Redesigning a minibinder for a Fusarium BTB domain-containing protein

The binder covers a helical surface of its target, a BTB domain-containing protein from Fusarium, where nonpolar and aromatic side chains lie among serines and acidic residues. It is a 63-residue minibinder that meets this surface mainly through its first helix.

Target sequence: MSNTRVAIDPDGDTLVILATKQDPPSSKEPTEPAGTESPTFIEKHFLCSQKHLTLSSRRASKLFSSAFKEALKQDDGLYYWNFGDVFDIQAFEMVLKVIHGKTRGVPQNAEPDLLSKIASIVDDLECYDALSFCAERWLLLYDGYSYLLLERMDKTLA

Starting binder sequence: SKEKEERKKKLEVLMVIAAFKHLKAKNATRKAKDNGENPEIFEKEEREYEARYEILKAEFNAL

All structures and binding changes here come from computation, and none from laboratory measurement. Each design is made from, and compared with, the baseline, meaning the best design so far. Mutations are always in the binder.

Design 1. Problem: What happens when V changes to P at position 13 and K to R at position 26? Both sit in helix 1, V13 against target A119, V122 and Y128, and K26 against target L149. Solution: The calculation strongly disfavors the pair and yields no reliable binding pose. Proline probably disturbs the helix at a nonpolar contact, although the mutations are not tested separately.

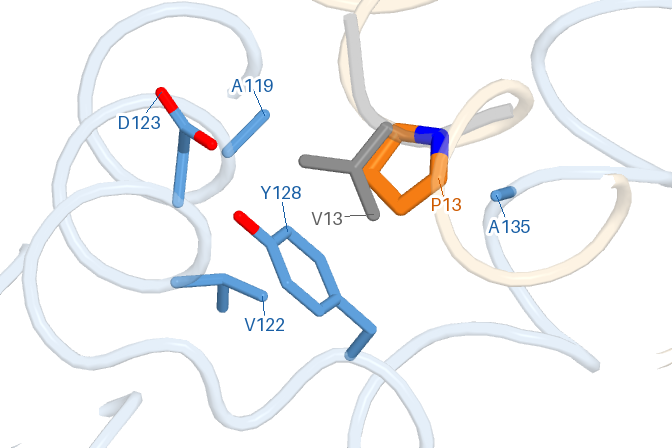
V13P laid onto the earlier pose near target A119, V122 and Y128, with the old side chain gray, the new one orange and target residues blue. Dashes in these pictures mark polar contacts in a single prediction; a bond that most other predictions lack is treated as absent in the text.

Design 2. Problem: In helix 1, K24 forms a salt bridge with target D113. How does K to I at position 24 fare? Solution: Predicted binding is much weaker. I24 touches target P112 and D113 but cannot pair charges. Binder K57 also loses its salt bridge to target D143, and binder E12 lies close to the like-charged target E136. These electrostatic costs may add up.

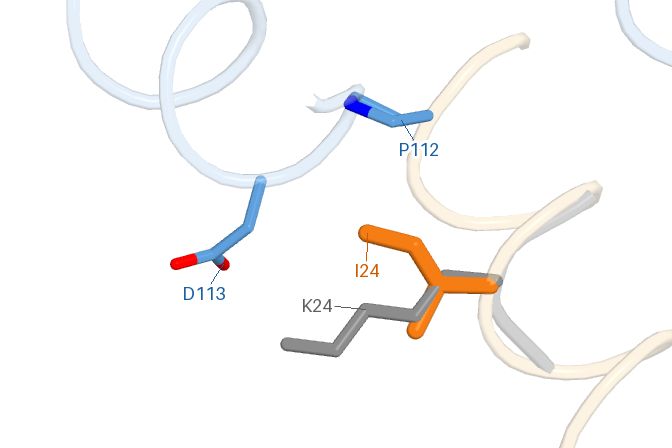
K24I beside target P112 and D113, with the old binder laid onto the new pose.

Design 3. Problem: What if K, the partner of target D113, becomes F at position 24? Solution: This design underperforms badly in silico. The binder adopts a different pose, with F24 against target S132, A135 and E136. The aromatic ring may be a poor match for the acidic spot that lysine occupied.

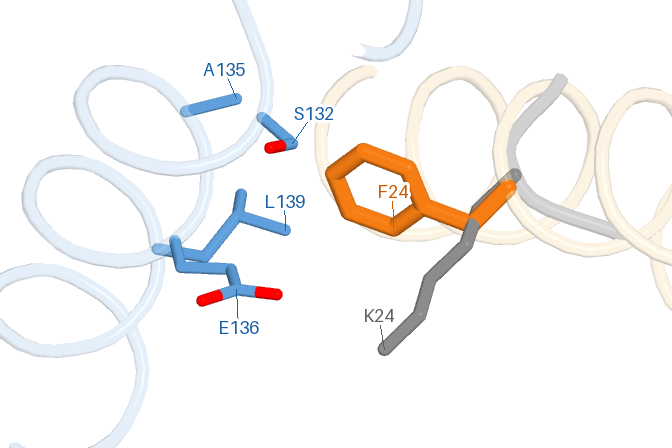
K24F near target S132, A135 and E136, with the old binder laid onto the new pose.

Design 4. Problem: What comes of combining E to L at position 12 with K to I at position 24? E12, in helix 1, only grazes target A135, E136 and L139, while K24 pairs with target D113. Solution: The combination scores above the starting design and becomes the baseline. L12 rests against target E136, and I24 against P112 and D113. Only position 12 separates this from design 2, so the leucine makes the difference, probably by replacing charge repulsion with packing. Whether I24 itself helps is unresolved.

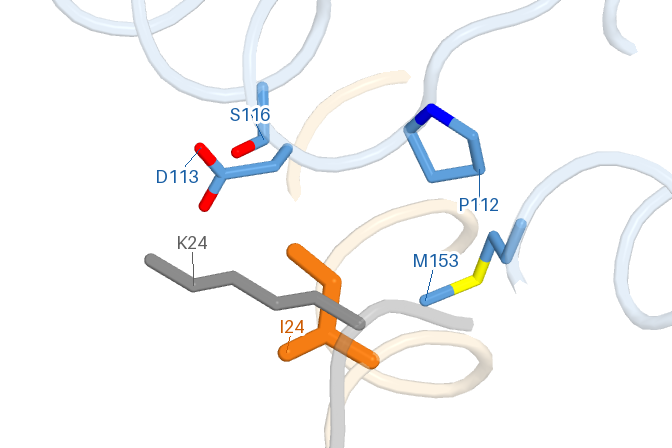
K24I with target P112, D113, S116 and M153.

Design 5. Problem: K21, in helix 1, makes only faint contact with target S116. What does K to N at position 21 do? Solution: Predicted binding is stronger, and N21 joins the baseline. It forms a hydrogen bond with target S116, suggesting that a short amide meets this hydroxyl more readily than a long, flexible lysine does.

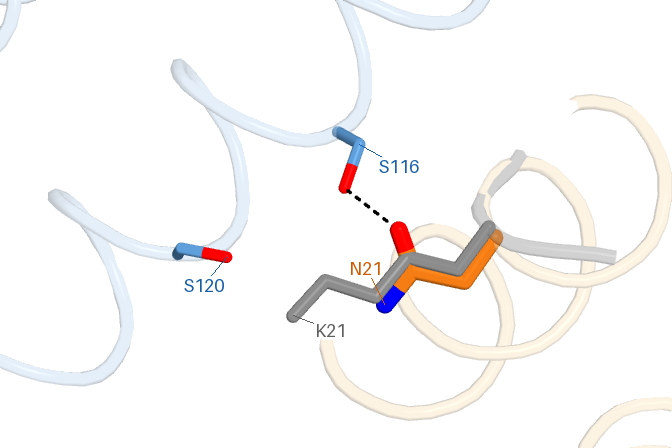
K21N with target S116 and S120.

Design 6. Problem: From helix 2, Y53 leans on target Y142. What follows from Y to V at position 53? Solution: The mutation is predicted to be tolerated, without a gain, so the baseline keeps tyrosine. V53 still reaches target Y142, which suggests that a smaller nonpolar group can serve here.

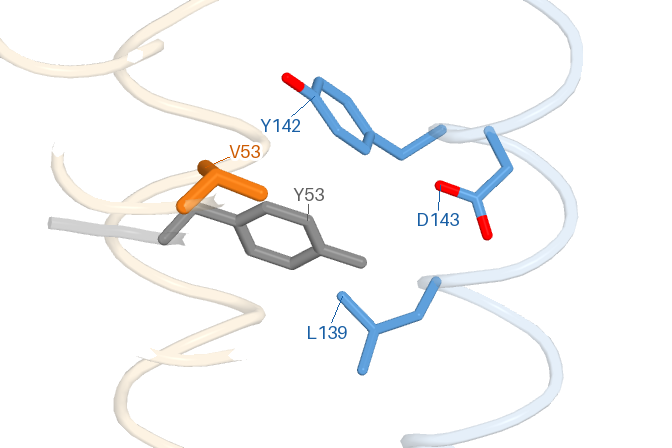
Y53V with target L139, Y142 and D143.

Design 7. Problem: A19 in helix 1 and Y53 in helix 2 both contact target Y142. What is the effect of A to D at position 19 with Y to T at position 53? Solution: The pair is predicted to be severely damaging. The pose shifts, D19 lies against target L139, T53 has no consistent partner, and binder H22 loses its hydrogen bond to target Y142. Placing a carboxylate on a nonpolar patch is a plausible cost, but either mutation could contribute.

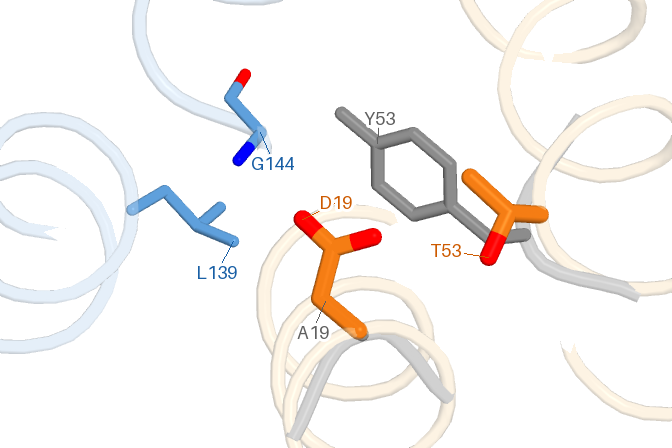
A19D and Y53T with target L139 and G144, the old binder laid onto the new pose.

Design 8. Problem: L14, in helix 1, just brushes target D123. How does the design respond to L to D at position 14? Solution: It scores far below the baseline. D14 puts a negative charge close to that of target D123, so repulsion is the likely cause. Even a position that hardly touches the target can be sensitive to charge.

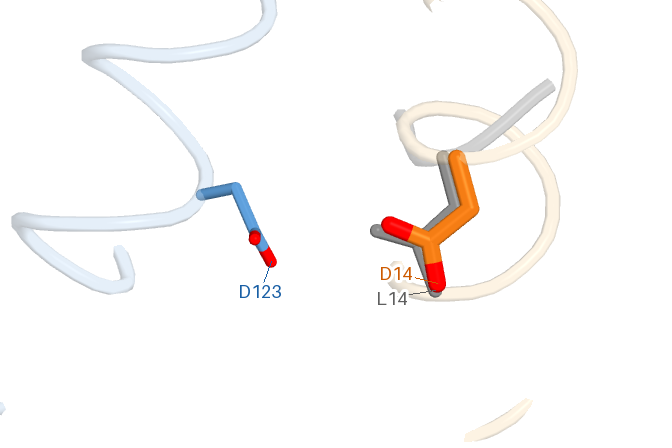
L14D beside target D123.

Design 9. Problem: F20, in the middle of helix 1, contacts target P112, L115, S116, W138 and Y142. What happens with F to S at position 20? Solution: The calculation favors serine, which is carried forward. S20 touches only target P112 and S116, but its neighbors rearrange: binder A19 and L23 now reach target W138, while binder V16 trades W138 for L115. Removing the ring may let the helix settle more snugly.

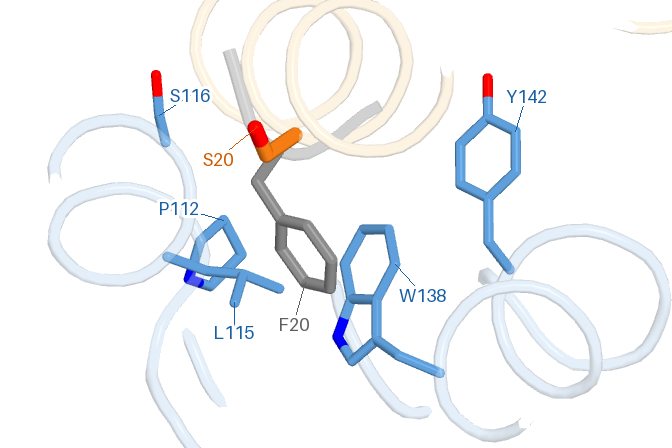
F20S with target P112, L115, S116, W138 and Y142.

Design 10. Problem: K10, early in helix 1, lies against target Y128. Does K to R at position 10 matter? Solution: Predicted binding is essentially unchanged, and lysine stays. R10 contacts the same tyrosine, presumably because either long, positive side chain can lie along the ring.

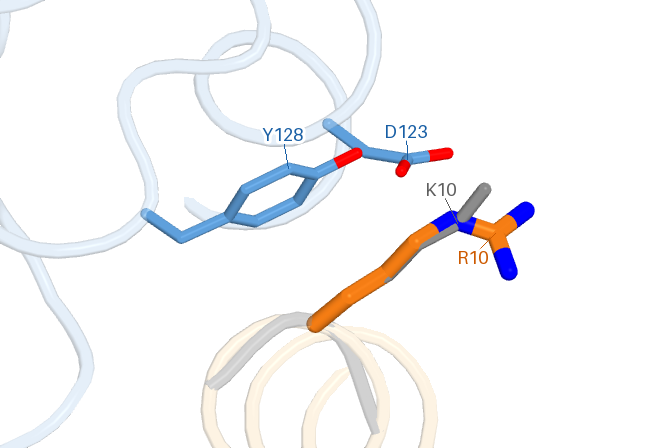
K10R with target D123 and Y128.

Design 11. Problem: What results from I to V at position 24 and R to F at position 30? I24 touches target P112 and D113, and R30, farther along helix 1, forms a salt bridge with target D154. Solution: The design scores about level with the baseline, and neither mutation is kept. V24 retains the isoleucine's contacts, but F30 finds no lasting partner. Binder L23 also loses target L149 and L150, and binder N27 loses target M153. These contacts and the salt bridge may be dispensable, unless the mutations offset each other.

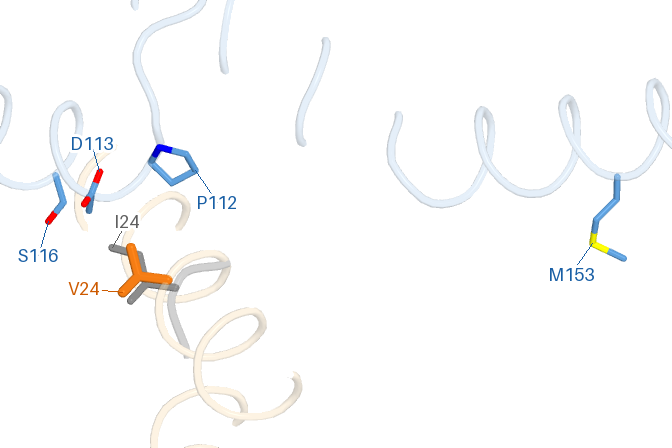
I24V with target P112, D113, S116 and M153.

Design 12. Problem: A19 now sits against target W138 and Y142. How does A to W at position 19 compare? Solution: It underperforms the baseline in silico. W19 presses on target Y142 and forms a hydrogen bond to its backbone, but no longer contacts W138. Binder H22 loses its hydrogen bond to target Y142, and binder V16 moves from target L115 to W138. The large ring probably disturbs a fit that alanine allows.

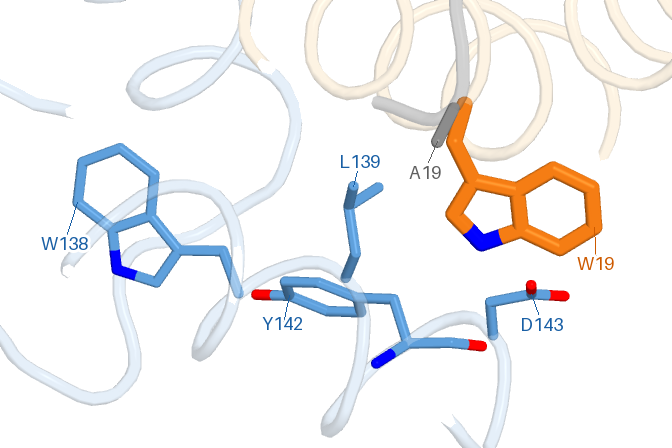
A19W with target W138, L139, Y142 and D143.

Design 13. Problem: What do V to L at position 16 and S to L at position 20 do together? V16 contacts target L115, A119, A135 and L139, and S20, a turn away, contacts P112 and S116. Solution: The calculation disfavors this design. L16 touches target L115, L131, A135 and W138, and L20 adds L115 and W138 to the serine's partners. However, binder I17 leaves target S120, and binder I24 moves from target P112 and D113 to M153. The added bulk may displace the helix, though neither leucine can be singled out.

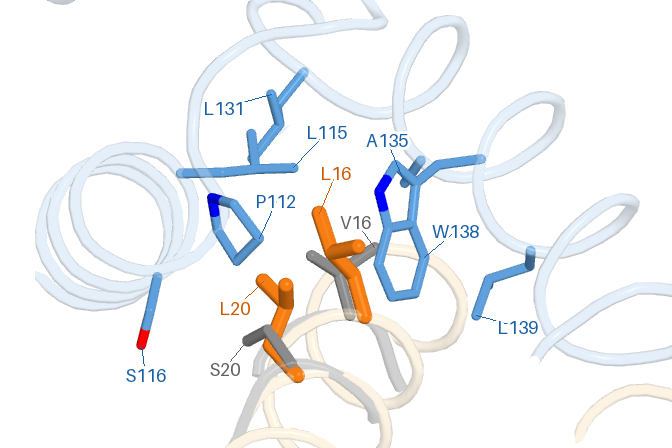
V16L and S20L with target P112, L115, S116, A135 and W138.

Design 14. Problem: What if A, lying against target W138 and Y142, becomes E at position 19? Solution: Predicted binding is weaker. E19 contacts target Y142, and binder S20 gains a hydrogen bond to that residue, but binder H22 loses its own and binder L23 loses target W138. The H22 bond disappears in every design that replaces A19, suggesting that this aromatic patch suits a small, uncharged side chain.

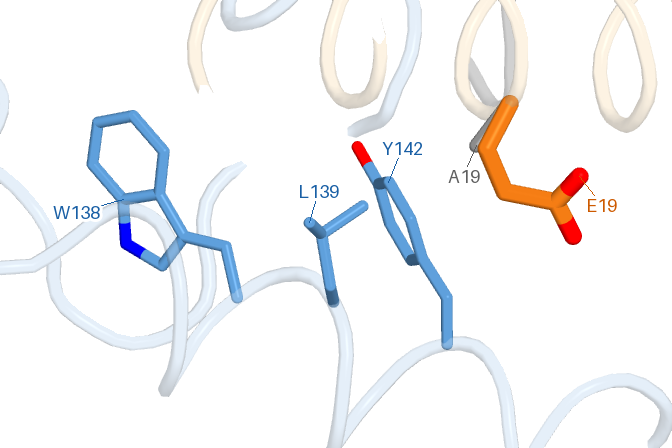
A19E with target W138, L139 and Y142.

Design 15. Problem: S20 touches target P112 and S116, and I24 touches P112 and D113. What is the result of S to E at position 20 with I to V at position 24? Solution: The design falls far below the baseline in silico. E20 contacts target P112, S116 and W138, while V24 shifts to M153. Binder N27 gains a hydrogen bond to target D154, but binder N21 loses its bond to target S116 and binder I17 leaves S120. V24 appears in the neutral design 11, so a bulky charge at position 20 is the likelier problem, although it is not tested alone.

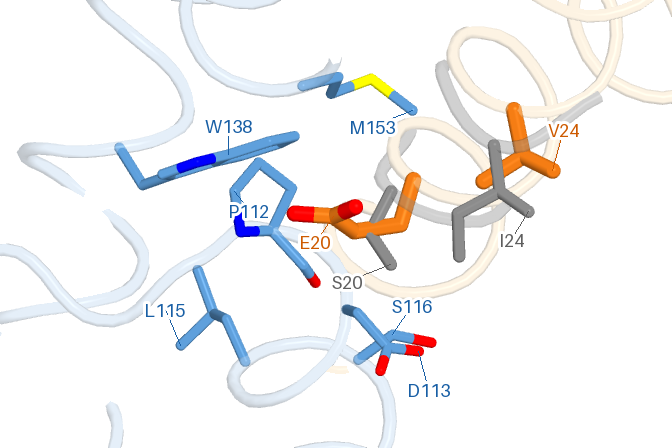
S20E and I24V with target P112, D113, S116, W138 and M153.

Design 16. Problem: K26, in helix 1, rests on target L150. What changes with K to L at position 26? Solution: The calculation shows no appreciable difference, and the baseline keeps lysine. L26 touches the same target leucine, so the carbon chain of lysine probably already supplies the nonpolar contact available here.

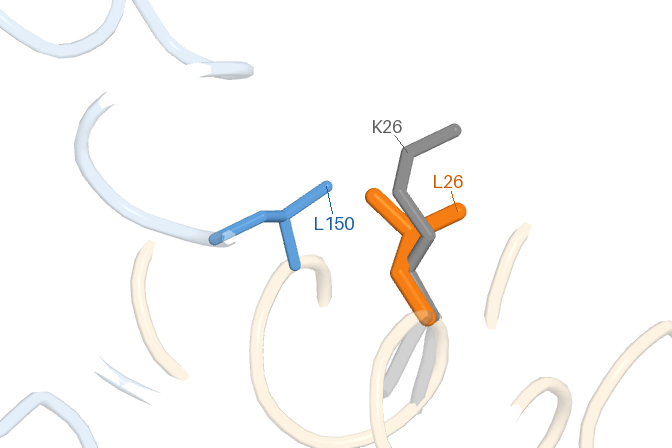
K26L beside target L150.

The best design overall is design 9, which carries E12L, F20S, K21N and K24I. It scores far above the starting binder, and its predicted interface is confident.

Final binder sequence: SKEKEERKKKLLVLMVIAASNHLIAKNATRKAKDNGENPEIFEKEEREYEARYEILKAEFNAL

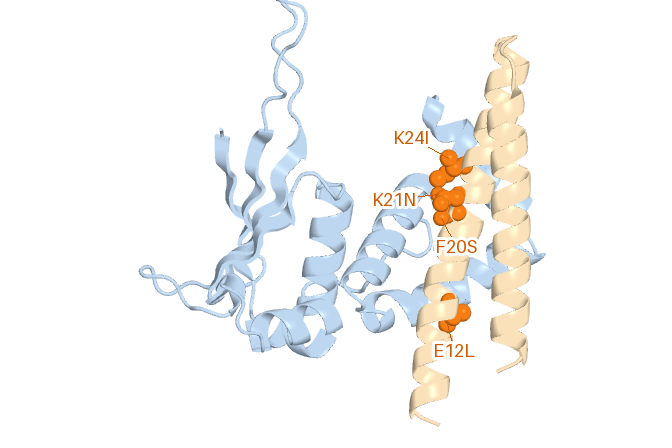
The whole final complex, with the target pale blue, the binder pale orange and the side chains that differ from the start as orange spheres.

The predictions favor an unbroken first helix with nonpolar side chains at its core. Binder V13, M15, V16, I17 and L23 cover a target surface that includes L115, A119, V122, Y128, A135, W138, L139 and Y142. Small residues are favored in the middle: alanine at binder position 19, against target W138 and Y142, and serine at position 20, against target P112 and S116.

Around this core, the calculation favors leucine at binder position 12 beside target E136 and asparagine at position 21 to bond with target S116. The final model also keeps the hydrogen bond from binder H22 to target Y142, and salt bridges from binder K9, R30 and K57 to target D129, D154 and D143, though their individual worth is not isolated. There is some latitude elsewhere in the binder: K or R at position 10, K or L at 26, and Y or V at 53. Isoleucine at 24 is supported only alongside L12.

The predictions argue against acidic binder residues near target D123 and E136, bulk or negative charge at binder positions 19 and 20, phenylalanine at 24 and, probably, proline within the binding helix.